# Reading a Carrier Domain Surface: Mutations in a Two-Helix Binder

The most distinctive residue of this site is a serine at the start of a helix, the one to which carrier domains typically have their phosphopantetheine arm attached. The target is a carrier domain-containing protein from Bacteria, and the binder is a 74-residue miniprotein that lays two helices against it.

Target sequence: MTQEEINQRLSQLFKTVFKQPDLEIAPEMTASDVEGWDSITHLDLITAVEGEFNIEINGFDVMGLQNVGDLEKLVARKLEE

Starting binder sequence: SEEKEELLYYAKVQYGQIFQTLKTIRYLKRLLKENGGGEEDEAFFFSLEYLDELEEEYFEIFDFYFNLVQELQQ

A model of the two together, with the target as the first chain:
């Protein structure tokens, strides 16, 4: 799966989870940049990513996530495993 | 500052561990619902109620550390 495909799918998941069809993601974005990104939606987002890409994201992976770019890299890494 | 970065790292470790605990609790609840006796099995009902309470307690701690990480990253 290409990085463009990962970005497109992840973008759609963000719009769905945060109920914002106009939301545009960028690598430097954090939870503070997105309205409605709280602890609940964070768990929902990670669960949605696991299902979309058929990967497992554990607590060790989550502690390393600082922004959307980190999440994209994590997905790419998990898919190559 | 170095103190802020150390606190940030600690907070990230904590919420990562709690995230994993919450995943486990959610998995156990799903397993119980799929394989339990349902409305006629009192032992499974109380087990599900216990897991709901545990999830709520761990979610409060997760919420605290999630928000702490967001605050420290600013």

The serine is S39 of the target. Around it lie W37 and D38, then a greasy strip made of L43, I46, V62 and M63, with acidic D44, E50 and E56 at its edges. In the starting design, helix 2 of the binder covers S39 with F59, F62, D63 and F66. Helix 1 places F19 against L43, I46, N58 and V62, while Y15 meets V62, V13 meets M63, Q20 hydrogen-bonds to the backbone of G59, and K23 forms salt bridges with E50 and E56.

Nothing here is measured: the structures are computed, and the effect of each mutation is inferred from how a structure prediction model judges the interface. Each mutant is built on the incumbent, the best design so far, and replaces it only if it is predicted to be better.

## Q70M

Problem. Position 70 is near the end of binder helix 2. Does Q to M at position 70 strengthen how the binder holds onto the target?

Solution. No, predicted binding stays roughly where it was, and the incumbent stays. Q70 only grazes the target's A31, whereas M70 rests against it properly. One more contact with a small alanine at the rim probably adds too little to matter.

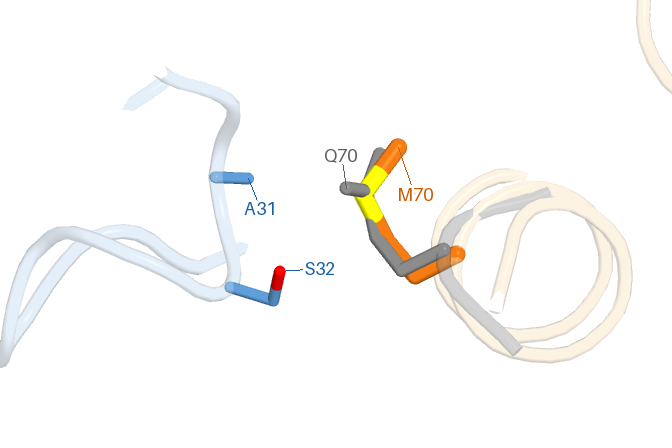
Close-up of Q70M, with the old side chain in gray, the new one in orange and target residues A31 and S32 in blue. Only one of the repeated predictions is pictured each time, with dashes for its possible hydrogen bonds; the text follows the consensus of the predictions, so the two can differ.

## F19I, K23W and F62I

Problem. Two mutations fall on helix 1 and one on helix 2. What do F to I at position 19, K to W at position 23 and F to I at position 62 do together to the strength of the complex?

Solution. They are predicted to weaken it greatly, and the incumbent stays. F19 had filled the strip between L43, I46, N58 and V62, K23 had paired with E50 and E56, and F62 had covered S39 and L43. In the mutant, the model finds no trustworthy placement for any of the three. Losing a positive charge that faces two acids is a likely contributor, but the mutations came together and their shares can't be separated.

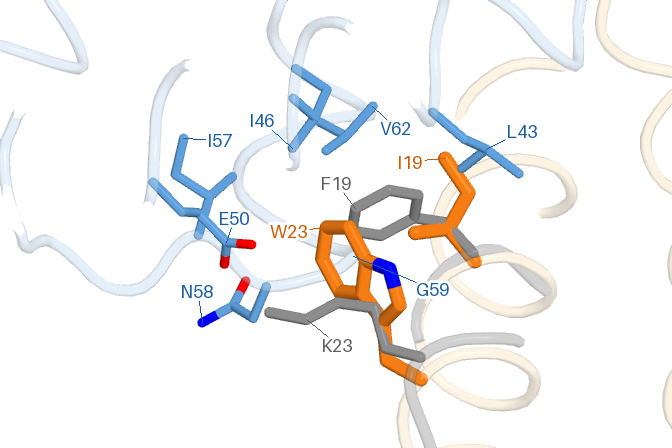
Close-up of F19I and K23W beside target residues L43, I46, E50, I57, N58, G59 and V62.

## F59Q

Problem. Position 59 is on helix 2, facing the target's S39, I40 and L43. Verdict on F to Q at position 59?

Solution. Neutral, by prediction, and the incumbent stays. F59 packs against all three residues; Q59 merely skims them. Elsewhere, the binder's Y15 picks up a contact with M63. The inference is that this position doesn't depend on an aromatic ring.

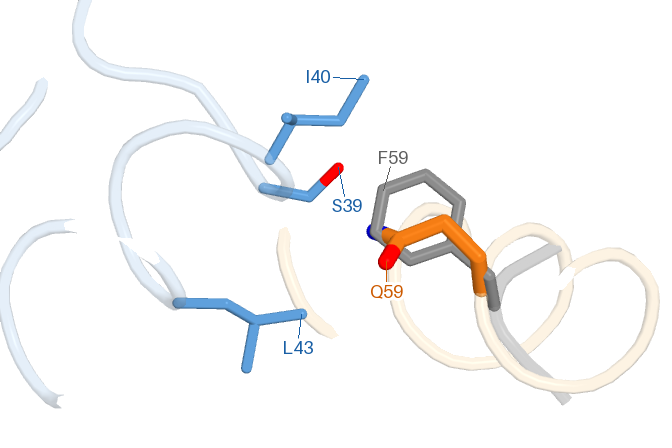
Close-up of F59Q beside target residues S39, I40 and L43.

## V13A, F19D and F66R

Problem. Does combining V to A at position 13, F to D at position 19 and F to R at position 66 strengthen how the binder holds onto the target?

Solution. No, predicted binding gets much weaker, and the incumbent stays. V13 had touched M63, F19 had sat among L43, I46, N58 and V62, and F66 had covered D38, S39 and H42. None of the replacements is placed with confidence. A negative charge at position 19, amid oily target side chains, is a plausible cause, though the trio doesn't isolate it.

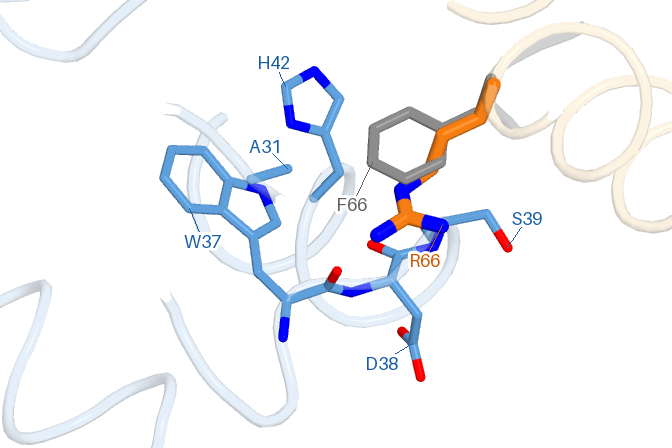
Close-up of F66R, laid onto the earlier design's pose, beside target residues A31, W37, D38, S39 and H42.

## D63S, F66L and Q73N

Problem. All three mutations are on helix 2. What do D to S at position 63, F to L at position 66 and Q to N at position 73 do to the strength of the complex?

Solution. They weaken it, the model predicts, and the incumbent stays. D63 had hydrogen-bonded to the target's S39, but S63 only brushes it. F66 had spanned D38, S39 and H42, while L66 keeps just a light touch on S39. Position 73 grazes Q66 either way. The binder's R26 gains a salt bridge with D44 and a contact with L43, but K23 loses E56 and F62 loses L43. Thinner cover over S39 probably matters, without showing which mutation costs most.

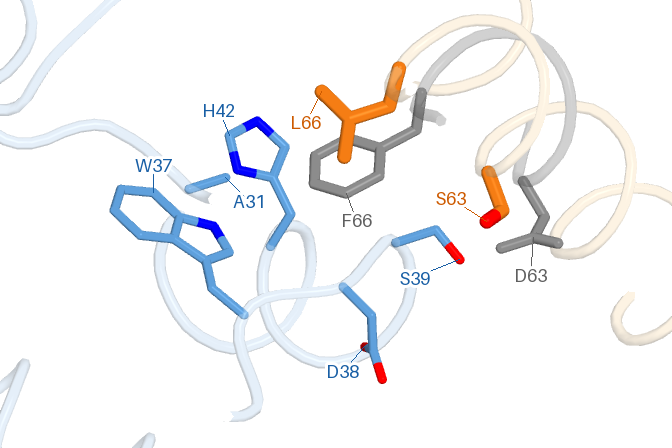
Close-up of F66L and D63S beside target residues A31, W37, D38, S39 and H42.

## F59E and F66W

Problem. Two phenylalanines of helix 2 change at once. Verdict on F to E at position 59 with F to W at position 66?

Solution. Beneficial, by prediction, and this mutant becomes the incumbent. E59 keeps only I40 of the three residues F59 had touched. W66 holds on to D38, S39 and H42 and adds A31 and W37. The larger aromatic surface at position 66 is the likelier source of the gain, but the pair was not split.

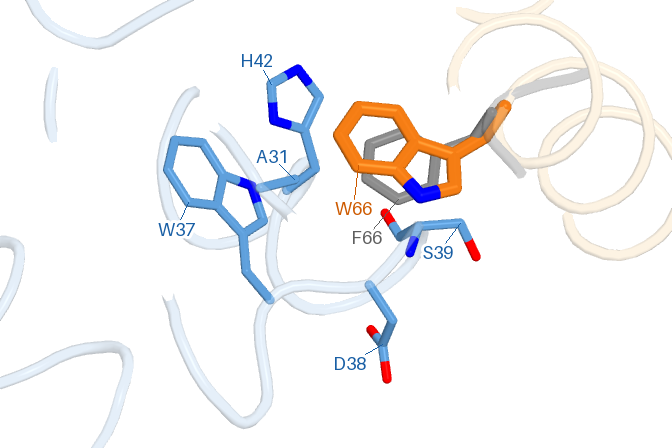
Close-up of F66W beside target residues A31, W37, D38, S39 and H42.

## I18V and Q73W

Problem. Position 18 is on helix 1 and makes no steady contact with the target; position 73 is at the tail of helix 2. Does the pair, I to V at 18 and Q to W at 73, strengthen how the binder holds onto the target?

Solution. No, predicted binding gets weaker, and the incumbent stays. V18 is as detached from the target as I18 was. W73 turns a glancing touch on Q66 into packing on L65 and Q66, plus a hydrogen bond to Q66. The contacts therefore look richer, and they don't explain the loss.

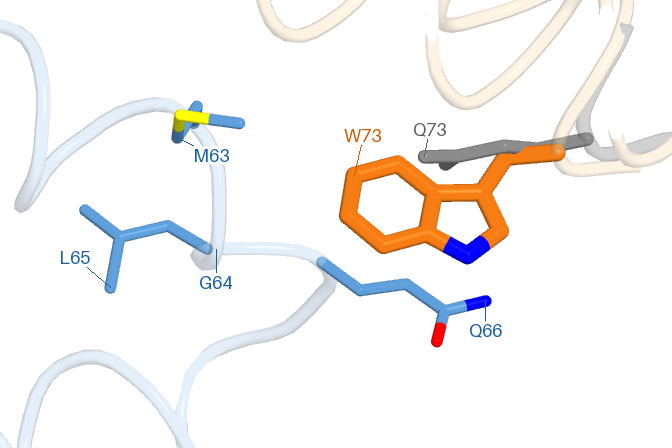
Close-up of Q73W beside target residues M63, G64, L65 and Q66.

## G16L and F19R

Problem. Both positions are on helix 1. What do G to L at position 16 and F to R at position 19 do to the strength of the complex?

Solution. They are predicted to weaken it greatly, and the incumbent stays. G16 had only skimmed the target's G59, while F19 had packed on L43, I46, N58 and V62. Neither new side chain gets a dependable position. A charged arginine suits that oily strip poorly, and a bulky leucine may crowd a spot where glycine fits; the pair can't say which dominates.

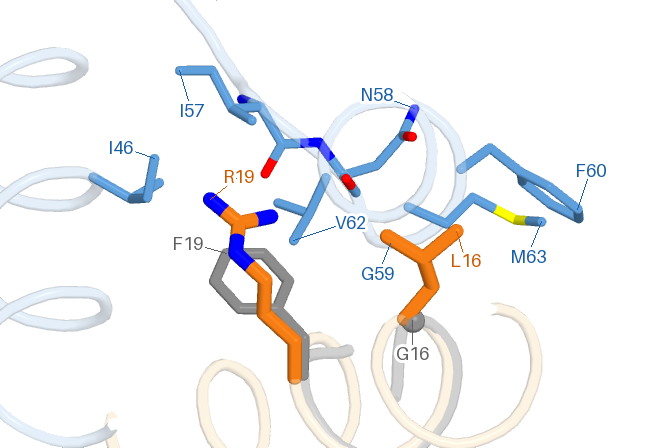
Close-up of F19R and G16L, laid onto the earlier design's pose, beside target residues I46, I57, N58, G59, F60, V62 and M63.

## Y15F

Problem. Position 15, on helix 1, faces the target's V62. Verdict on Y to F at position 15?

Solution. Beneficial, by prediction, and the mutant becomes the incumbent. Y15 had packed on V62; F15 packs on V62 and H42. The binder's Q73 also gains a hydrogen bond to Q66, while F62 lets go of L43. Since this is a single mutation, the gain belongs to it, probably because a ring without a polar hydroxyl suits this greasy patch better.

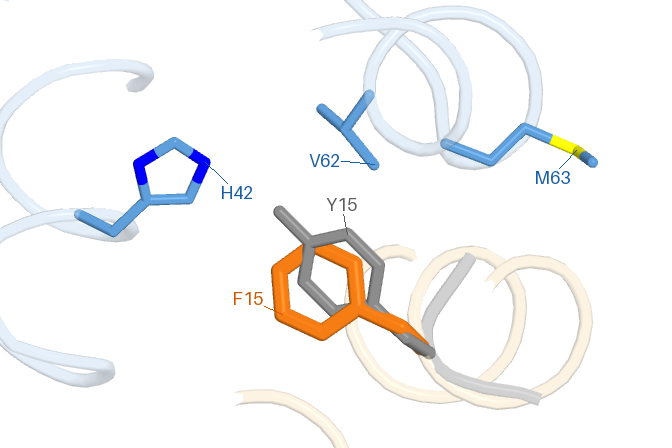
Close-up of Y15F beside target residues H42, V62 and M63.

## R26K and F62E

Problem. In the incumbent, R26 is on helix 1 and F62 on helix 2. Does R to K at position 26 with F to E at position 62 strengthen how the binder holds onto the target?

Solution. No, predicted binding gets weaker, and the incumbent stays. R26 had paired with D44 and packed on L43; K26 keeps no steady contact. E62 still touches S39 and adds L43. Three binder contacts vanish elsewhere: K12 with M63, Q20 with N58 and L22 with L43. The lost salt bridge is a reasonable suspect, though F62E is not cleared.

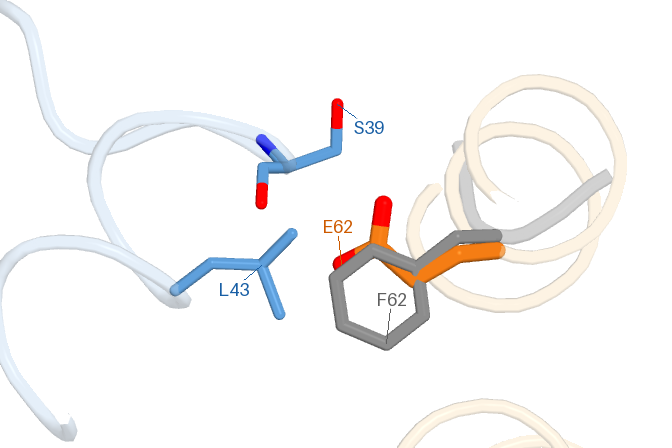
Close-up of F62E beside target residues S39 and L43.

## K12Q, Q20N and E39V

Problem. Positions 12 and 20 are on helix 1, and position 39 is in a loop away from the target. What do K to Q at 12, Q to N at 20 and E to V at 39 do to the strength of the complex?

Solution. They strengthen it, the model predicts, and this mutant becomes the incumbent. Q12 keeps K12's packing on M63 and adds a hydrogen bond to its backbone. N20 drops N58 but keeps the hydrogen bond to the backbone of G59. Position 39 has no steady contact before or after. F19 gains G59, while Q73 loses its hold on Q66. The new polar bond from Q12 may help, but no single mutation earns the credit.

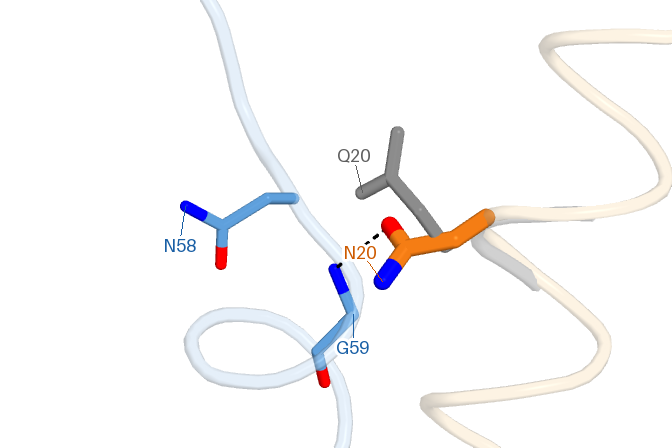
Close-up of Q20N beside target residues N58 and G59.

## Y9V

Problem. Position 9 is early in helix 1, near M63 of the target. Verdict on Y to V at position 9?

Solution. Neutral, by prediction, and the incumbent stays. Y9 packs on M63, but V9 is too short to keep a steady contact, and Q12 loses its hydrogen bond to the backbone of M63. Neither loss seems to count for much, perhaps because other side chains still cover that methionine.

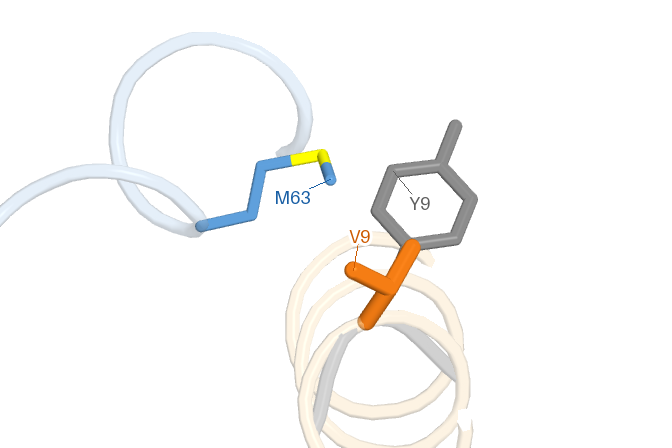
Close-up of Y9V beside target residue M63.

## Q73W

Problem. The tail of helix 2 is tested again, now alone. Does Q to W at position 73 strengthen how the binder holds onto the target?

Solution. No, predicted binding stays roughly where it was, and the incumbent stays. Q73 grazes Q66, whereas W73 packs on G64, L65 and Q66. Extra contact at this edge apparently buys little.

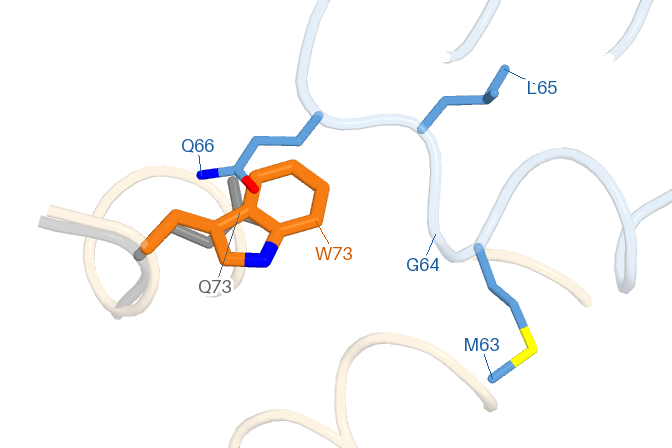
Close-up of Q73W beside target residues M63, G64, L65 and Q66.

## F19L and F62Y

Problem. One mutation falls on each helix. What do F to L at position 19 and F to Y at position 62 do to the strength of the complex?

Solution. They weaken it, by prediction, and the incumbent stays. F19 had reached L43, I46, N58, G59 and V62; L19 keeps only L43 and V62. Y62 adds L43 and a hydrogen bond to the backbone of S39, and N20 regains N58. The smaller side chain at position 19 is the likelier cost, although the two were not tested apart.

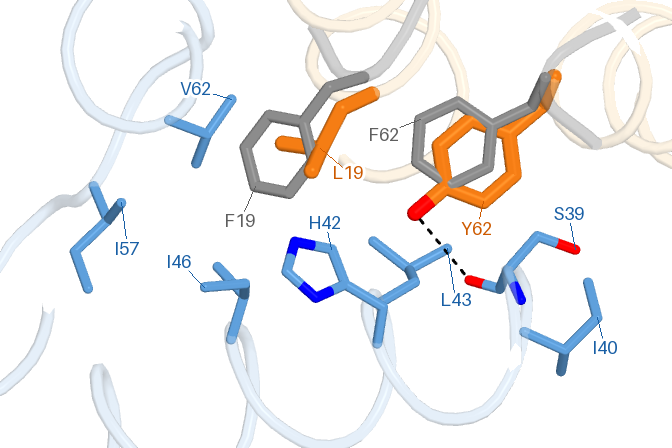
Close-up of F19L and F62Y beside target residues S39, I40, H42, L43, I46, I57 and V62.

## F15Y

Problem. Position 15 returns to its starting residue, with everything else in the incumbent kept. Verdict on F to Y at position 15?

Solution. Detrimental, and predicted to be severely so; the incumbent stays. F15 had packed on H42 and V62. Y15 packs on V62 and M63 and hydrogen-bonds to the backbone of V62, while Q12 loses its bond to the backbone of M63. The added hydroxyl evidently doesn't repay its place here, even with a partner.

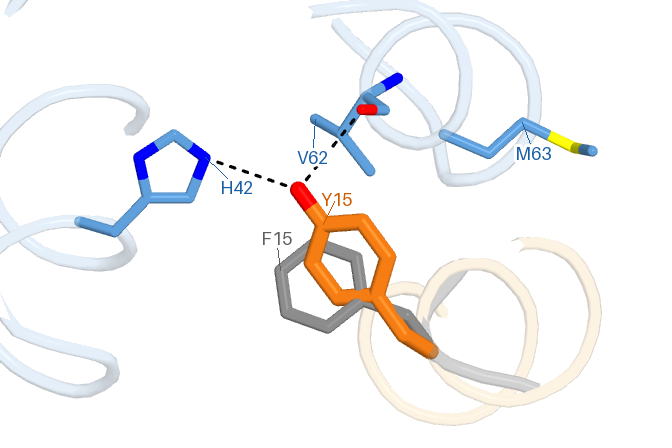
Close-up of F15Y beside target residues H42, V62 and M63.

## F15Y, G16A and Q73W

Problem. Does F to Y at position 15, joined by G to A at 16 and Q to W at 73, strengthen how the binder holds onto the target?

Solution. No, predicted binding gets much weaker, and the incumbent stays. Y15 now hydrogen-bonds to H42 and packs on V62 and M63, A16 packs on G59, F60 and M63, and W73 packs on G64, L65 and Q66. V13 loses M63. F15Y alone is already predicted to do severe harm, so it probably accounts for much of this; the effect of G16A stays open.

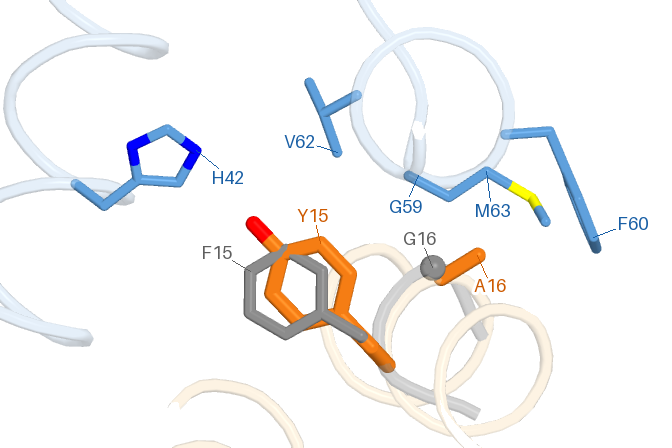
Close-up of F15Y and G16A beside target residues H42, G59, F60, V62 and M63.

## The design that remains

The best design overall is the mutant that brought in K12Q, Q20N and E39V, on top of F59E, F66W and Y15F. It is predicted to be far better than the start.

Final binder sequence: SEEKEELLYYAQVQFGQIFNTLKTIRYLKRLLKENGGGVEDEAFFFSLEYLDELEEEYEEIFDFYWNLVQELQQ

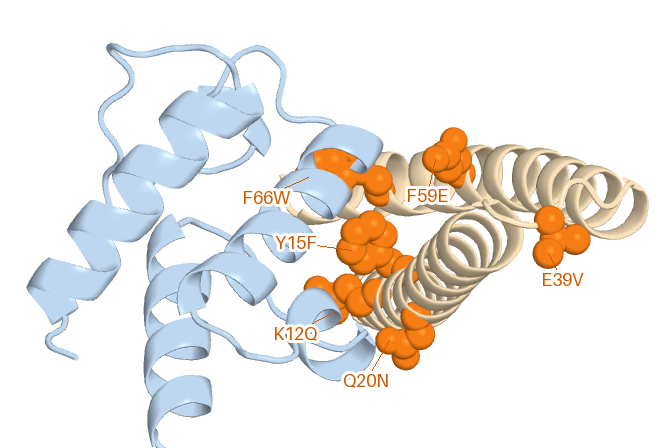
The whole final complex, with the target in pale blue, the binder in pale orange and the side chains that differ from the start as orange spheres.

## What this target wants from a binder

The predictions favor a broad aromatic cap over the serine. At position 66, tryptophan covers A31, W37, D38, S39 and H42, and it arrives in an improved pair; leucine and arginine appear only in weaker combinations. D63 beside it is worth keeping for its hydrogen bond to S39, though its one replacement was never tested alone.

On helix 1, position 15 gives the clearest lesson: phenylalanine is favored over tyrosine in both directions of the swap. Position 19 seems to want phenylalanine against L43, I46 and V62, since isoleucine, leucine, aspartate and arginine all appear in losing mutants, always with company. Positive charge suits K23 and R26, which face E50 and D44, with the same caution. Short polar side chains at 12 and 20 can reach the backbones of M63 and G59.

Positions 9, 59, 70 and 73 look forgiving, as single mutations there change little. What the predictions advise against is charge in the oily strip, a hydroxyl at position 15, and trust in contact counts alone: several mutants gain contacts and improve nothing.